A binder for this site on the polyketide cyclase / dehydrase and lipid transport protein has to accommodate a largely helical surface rich in arginine. Each arginine ends in a positive charge that needs water or a polar partner, yet also has a hydrocarbon stem against which nonpolar groups can rest.

Target sequence: MKDSRIDVVDETFVDAPPAVIRERVGDEAWAQQVWPHVRREVVRDRGVKGIRWAVTGQVSGEMEVWIEPWWDGAIVHHYLRGHRQPGAPRDVATRHTLRWKRAVHGLKDGLEGNSL

Starting nanobody (VHH) sequence: QVKLEESGGGLVQAGGSLRLSCAASGSISSISVMGWFRQAPGKEREFVADIDFIEGSTYYADSVKGRFTIYRDNYKNTVYLQMNSLKPEDTAVYYCNAFDDKTVENYWGQGTQVTVSS

A model of the two together, with the target as the first chain:
Amino acid sequence: MKDSRIDVVDETFVDAPPAVIRERVGDEAWAQQVWPHVRREVVRDRGVKGIRWAVTGQVSGEMEVWIEPWWDGAIVHHYLRGHRQPGAPRDVATRHTLRWKRAVHGLKDGLEGNSL
Amino acid sequence: QVKLEESGGGLVQAGGSLRLSCAASGSISSISVMGWFRQAPGKEREFVADIDFIEGSTYYADSVKGRFTIYRDNYKNTVYLQMNSLKPEDTAVYYCNAFDDKTVENYWGQGTQVTVSS
Repeated sequence: MKDSRIDVVDETFVDAPPAVIRERVGDEAWAQQVWPHVRREVVRDRGVKGIRWAVTGQVSGEMEVWIEPWWDGAIVHHYLRGHRQPGAPRDVATRHTLRWKRAVHGLKDGLEGNSL
Repeated sequence: QVKLEESGGGLVQAGGSLRLSCAASGSISSISVMGWFRQAPGKEREFVADIDFIEGSTYYADSVKGRFTIYRDNYKNTVYLQMNSLKPEDTAVYYCNAFDDKTVENYWGQGTQVTVSS
């Protein structure tokens, strides 16, 4: 059995226009908060629909943010699929999920006016 | 609930150093990451550095790598940001952040002003 497989999926509603969310997700300073454990190479920029990357580092595979319009805002989907690399923590998927949830909920709070 | 108290900000000349401290109190057993963000006037809040509590891994924004060092104390409730070789562009309000992975909540300090004069 291969215990190195990574399959992270998350969905978070953000009550903000898709274009605003896309601008924030595409910001490099923001990305350094979320994904310092991988190097990202854009494979497809889908504009307001999101971004898909190839990733290397602690995980090798593919990663995506997909912004699905929903009511007054969007459902922000996040995927990381691939394999944990040698030397990476055994719990890299859990850590990736925690970093994503921290970042996307921070973005949600800021755009919805709930933080600070 | 989690309360964060920052200290250590101030006015310093370019090339100088400051150390920021953030003490966490309250229901902190589920806190998995603590770190620092900063916000300059008219700009969005941006990531500076953080440290995870699982294995102590540290991460830095590119703009501060090699100049800033984040670390935590032996008691796991205070984090520090050692800021060396400060530049005027480091001028900002620095905010401590803590993330509770059980409740999926971010907590923020009140901020501490760092001003770097040329």

Residues are numbered sequentially along each chain, not by an antibody scheme. All structures and binding effects described here were computed by a prediction model, and none was measured experimentally.

At the start, the binder's CDR loops faced the target helix bearing Arg95, Leu98, Arg99, Lys101, Arg102 and His105, while its framework reached target Arg24, Gln32 and Gln33. Each mutant was compared with the parent sequence, meaning the best design up to that point.

## Mutant 1: S57L

The CDR2 edit S57L was expected to enhance affinity greatly. Serine had only grazed target Arg95, whereas leucine packed against it, plausibly covering its hydrocarbon stem. Elsewhere, binder Tyr59 gained contact with target His37, and binder Asp62 lost a hydrogen bond to target Gln32. The edit was carried forward.

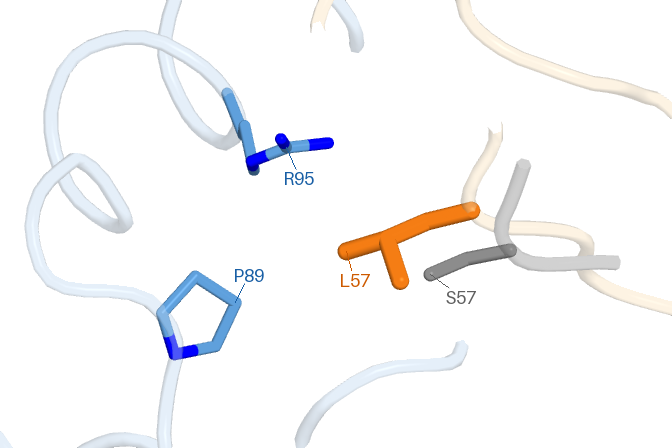
S57L beside target Pro89 and Arg95, with the old side chain in gray, the new one in orange and target residues in blue. The close-ups each come from a single predicted structure, whose polar contacts are dashed; the text goes by what most predictions agree on, which may be fewer bonds.

## Mutant 2: N97Y and D101E

Together, N97Y and D101E in CDR3 were far inferior by the score and were discarded. In the parent sequence, binder Asn97 and Asp101 made only marginal contact with target Arg102 and Leu98, respectively. The mutant could not be placed reliably on the target, and the contacts did not reveal which edit was responsible.

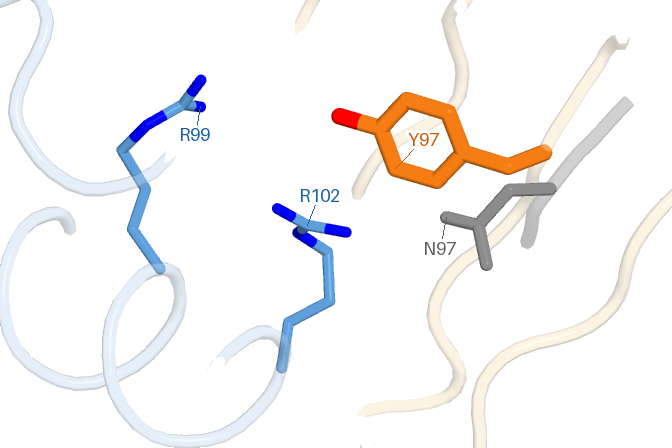
N97Y near target Arg99 and Arg102.

## Mutant 3: F99W

F99W, in CDR3, was expected to reduce affinity and was not kept. Phenylalanine had rested against target Leu98, Lys101 and Arg102, and tryptophan exchanged Leu98 for His105. Binder Phe47 and Asp62 also lost interactions with target Gln32, as did binder Tyr59 with target His37, suggesting that the larger ring shifted the binder.

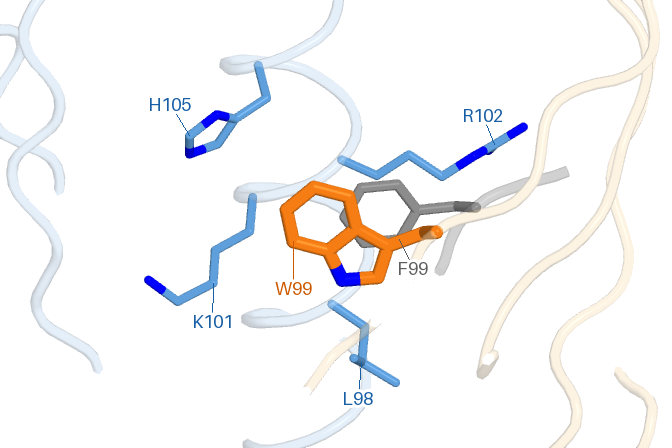
F99W among target Leu98, Lys101, Arg102 and His105.

## Mutant 4: N106L

A large reduction in affinity was expected from the CDR3 edit N106L, so asparagine stayed. Its amide had formed a hydrogen bond to the backbone of target Arg102. Leucine's side chain cannot make that bond, which may explain why no dependable binding geometry emerged.

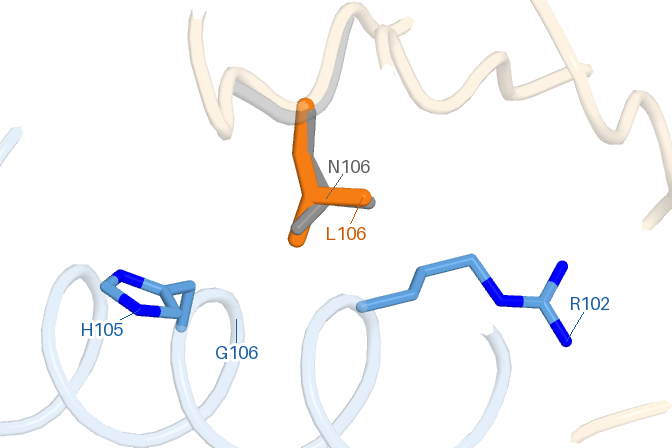
N106L overlaid on the parent pose, with target Arg102, His105 and Gly106.

## Mutant 5: L57A

With L57A in CDR2, the design was inferior by the score, and leucine was retained. Alanine scarcely reached target Arg95, and binder Ile54 also lost its packing there. Since both serine and alanine fell short of leucine, the longer nonpolar side chain probably supplied useful reach.

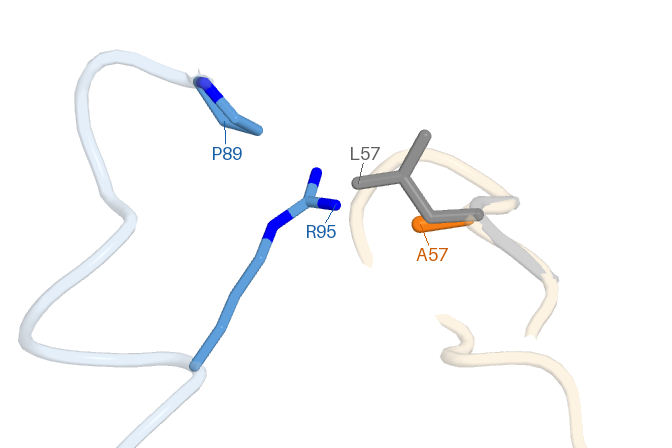
L57A beside target Pro89 and Arg95.

## Mutant 6: D50V

The CDR2 edit D50V was expected to reduce affinity sharply and was rejected. Aspartate had formed salt bridges with both target Arg99 and Arg102. Valine would leave those charges without their shared partner, a likely reason that the modelled complex became uncertain.

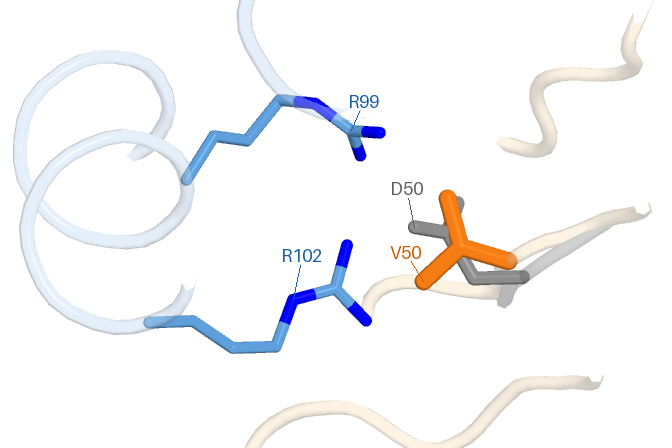
D50V overlaid on the parent pose, with target Arg99 and Arg102.

## Mutant 7: F99E

By the score, F99E in CDR3 was far inferior to the parent sequence, which stood. No reliable pose was obtained. Although target Lys101 and Arg102 might seem to invite an acid, phenylalanine had packed against them and Leu98, so this spot appeared to call for nonpolar surface.

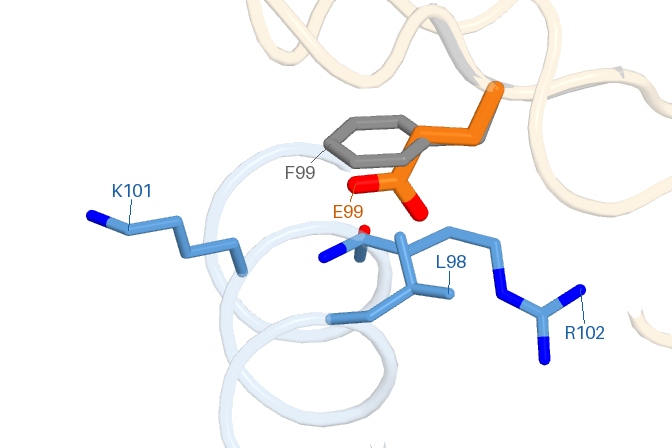
F99E overlaid on the parent pose, with target Leu98, Lys101 and Arg102.

## Mutant 8: F99L and N106L

Combining F99L and N106L in CDR3 was expected to reduce affinity greatly, and neither was kept. The edits removed the ring beside target Leu98, Lys101 and Arg102 and the amide bonded to the Arg102 backbone, and the binder's placement became uncertain. N106L alone had been enough for such a loss, so leucine at position 99 could not be judged.

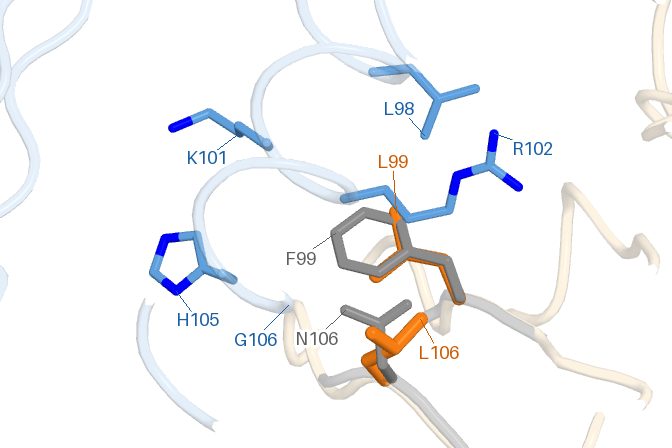
F99L and N106L overlaid on the parent pose, with target Leu98, Lys101, Arg102, His105 and Gly106.

## Mutant 9: V33I

V33I in CDR1 proved far superior by the score and entered the parent sequence. Valine and isoleucine both lay against target Leu98 and Arg102, so no new partner explained the gain. The extra methylene may have filled the available space more closely.

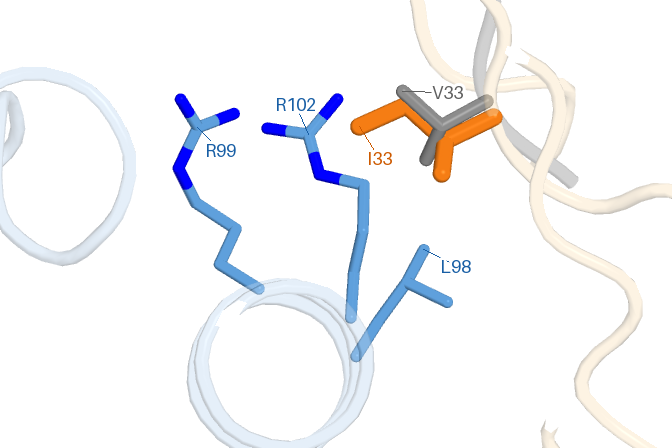
V33I beside target Leu98, Arg99 and Arg102.

## Mutant 10: D50W

For D50W in CDR2, the expected affinity fell steeply, and aspartate was kept. The prediction gave no trustworthy arrangement of the two proteins. Small valine and bulky tryptophan had now fared alike, pointing to loss of the salt bridges with target Arg99 and Arg102 as the common cause.

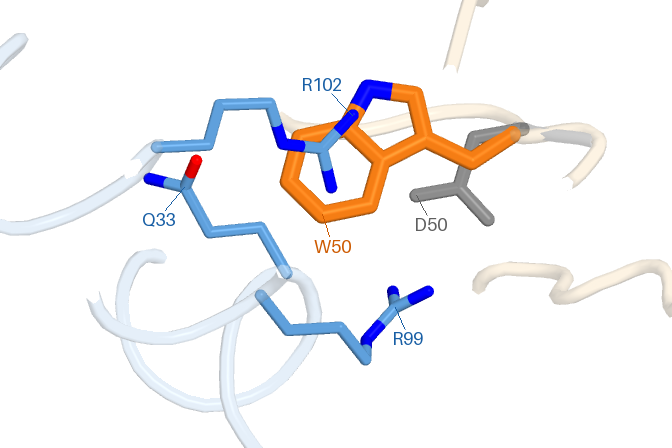
D50W overlaid on the parent pose, with target Gln33, Arg99 and Arg102.

## Mutant 11: D52Y and E55D

The CDR2 pair D52Y and E55D was expected to enhance affinity, and both were adopted. At binder position 52, a salt bridge to target Arg95 gave way to tyrosine packing against Arg95 and Arg99, with a hydrogen bond to the latter. The shorter binder Asp55 preserved its own bridge to Arg95 without glutamate's close approach to the negative charge of target Asp91.

Binder Asp101 gained contact with target Leu98, while binder Ser32, Leu57 and Tyr59 lost their packing against target Leu98, Arg95 and Arg99, respectively. The net benefit could have come from the ring, the eased repulsion or both.

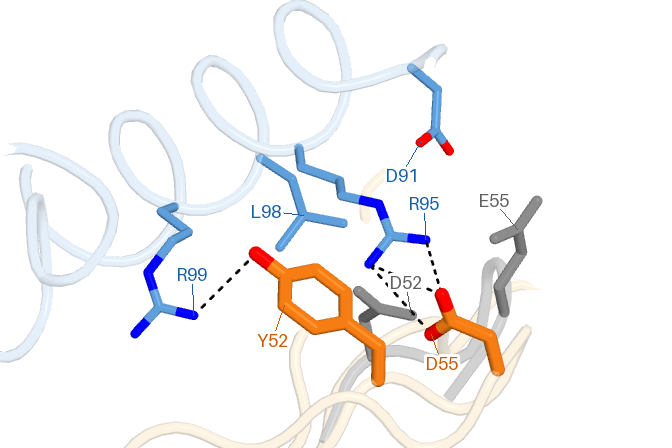
D52Y and E55D with target Asp91, Arg95, Leu98 and Arg99.

## Mutant 12: Y59A and F99Y

The mutant carrying Y59A in CDR2 and F99Y in CDR3 was far inferior by the score and was set aside. Binder Ala59 still touched target Pro36 but lacked tyrosine's contact with His37 and hydrogen bond to Gln58. Binder Tyr99 kept phenylalanine's partners, although binder Tyr52 and Asp101 lost packing against target Arg99 and Leu98, respectively. These changes cast suspicion on Y59A, but neither edit was tested alone.

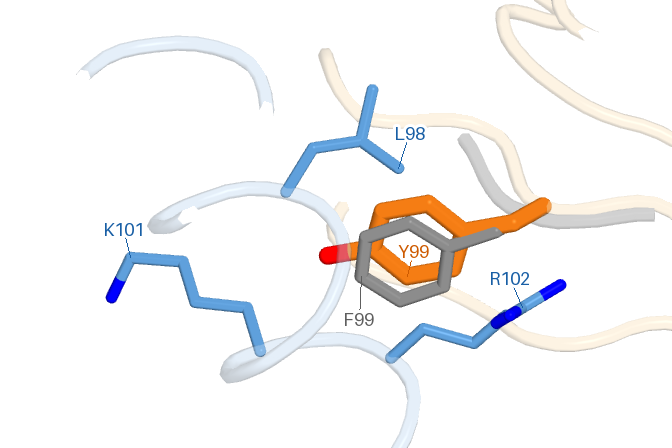
F99Y among target Leu98, Lys101 and Arg102.

## Mutant 13: D101M

D101M in CDR3 left the expected affinity about the same and was not adopted. Aspartate had touched target Leu98, and methionine extended this contact to Thr94 and Thr97. A broader footprint here brought no evident advantage.

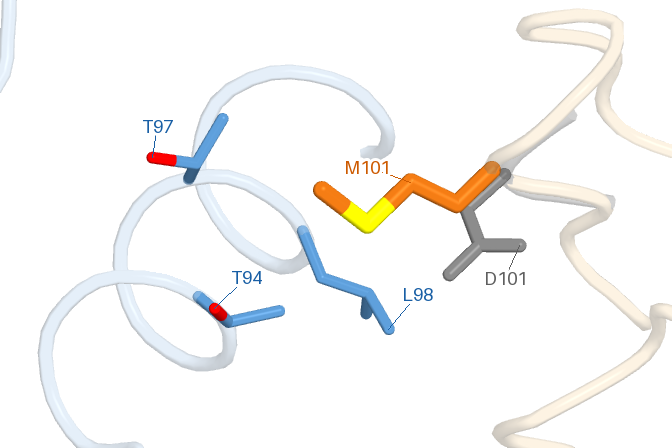
D101M beside target Thr94, Thr97 and Leu98.

## Mutant 14: F99V

The CDR3 edit F99V was comparable by the score, leaving the parent sequence unchanged. Valine held on to target Leu98 but not Lys101 or Arg102. Binder Phe37 and Asn97 picked up interactions with target Arg102, and binder Val104 moved from target His105 to Leu98. Binder Asn106 lost its hydrogen bond, and binder Tyr52 its packing against target Arg99. A smaller nonpolar residue thus seemed tolerable, perhaps because its neighbours compensated.

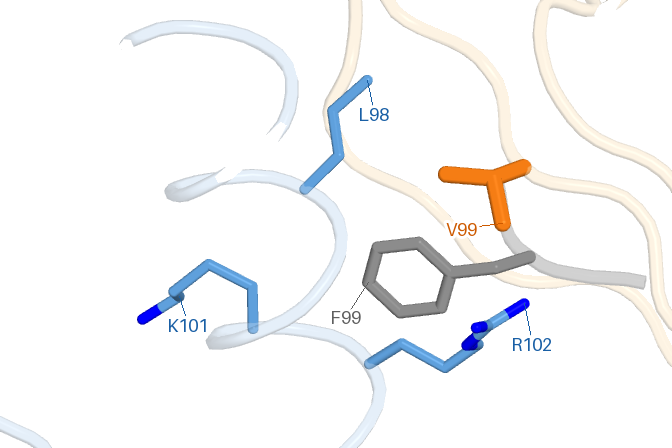
F99V among target Leu98, Lys101 and Arg102.

## Mutant 15: S32R and V104I

Little change in affinity was expected from S32R in CDR1 with V104I in CDR3, and neither was carried forward. Arginine lay against target Leu98, which serine had hardly reached, while isoleucine kept valine's contacts with target Lys101 and His105. The edits may each have been neutral or may have cancelled out.

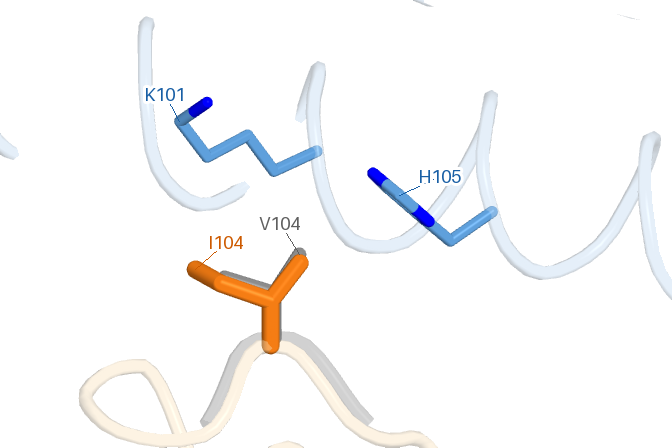
V104I beside target Lys101 and His105.

## Mutant 16: Y52T

Y52T in CDR2 was inferior by the score, so tyrosine remained. Threonine only skimmed target Arg95, Leu98 and Arg99, lacking the ring's packing and the hydrogen bond to Arg99. Among other shifts, binder Asp55 came close to target Asp91, and binder Tyr59 lost its bond to target Gln58. New packing by binder Ser32 and Asp50 apparently did not make up the difference.

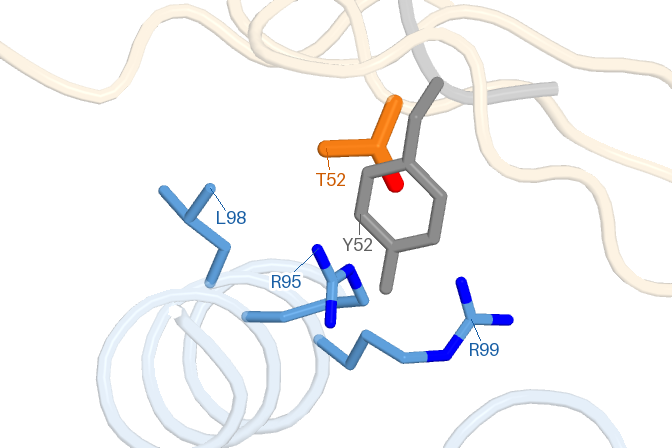
Y52T with target Arg95, Leu98 and Arg99.

## Mutant 17: D55E and F99D

D55E in CDR2 together with F99D in CDR3 was expected to reduce affinity greatly, and both were rejected. The complex could not be modelled with confidence. Glutamate at binder position 55 had bridged to target Arg95 in earlier designs, whereas F99E alone had been very damaging. Placing an acid where the ring met target Leu98, Lys101 and Arg102 was therefore the likelier cause.

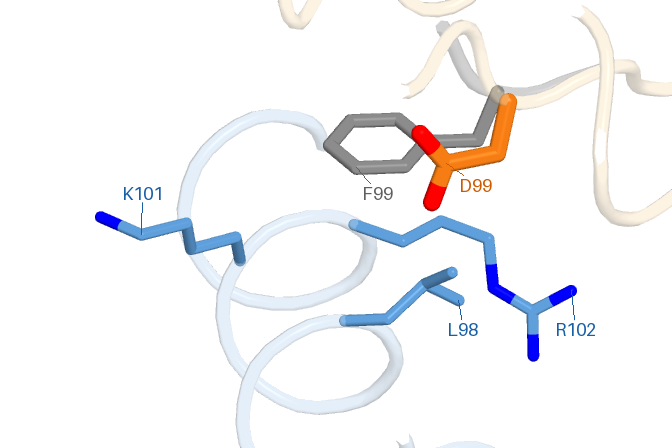
F99D overlaid on the parent pose, with target Leu98, Lys101 and Arg102.

## The resulting design and the target's preferences

The best design was mutant 11, which carried V33I, D52Y, E55D and S57L. It was far superior to the start by the score, and its interface was predicted with confidence.

Final sequence: QVKLEESGGGLVQAGGSLRLSCAASGSISSISIMGWFRQAPGKEREFVADIYFIDGLTYYADSVKGRFTIYRDNYKNTVYLQMNSLKPEDTAVYYCNAFDDKTVENYWGQGTQVTVSS

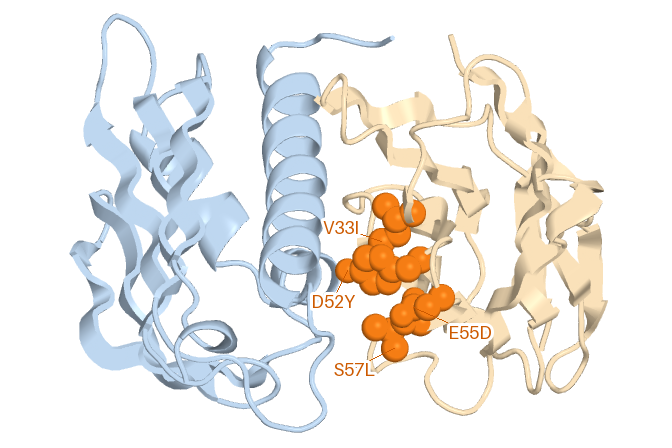
The whole final complex, with the target in pale blue, the binder in pale orange and side chains that differ from the start as orange spheres.

The predictions favored a binder that meets the target's basic helix with both well-placed acids and nonpolar packing. On the binder, this meant aspartate at 50 to bridge target Arg99 and Arg102, isoleucine at 33 against target Leu98, and tyrosine at 52 together with aspartate at 55 around target Arg95. Leucine was preferred to small residues at 57, although its direct packing did not persist. Position 99 suited phenylalanine or valine, and 106 favored asparagine over leucine. Binder Tyr59 appeared worth preserving, while the framework contacts with target Arg24, Gln32 and Gln33 were never probed by an edit.

The predictions disfavored nonpolar replacements for binder Asp50, an acid or tryptophan at 99, threonine in place of Tyr52, and the combination of N97Y with D101E. Mutants that added contact at binder positions 32 or 101 brought no expected gain in affinity.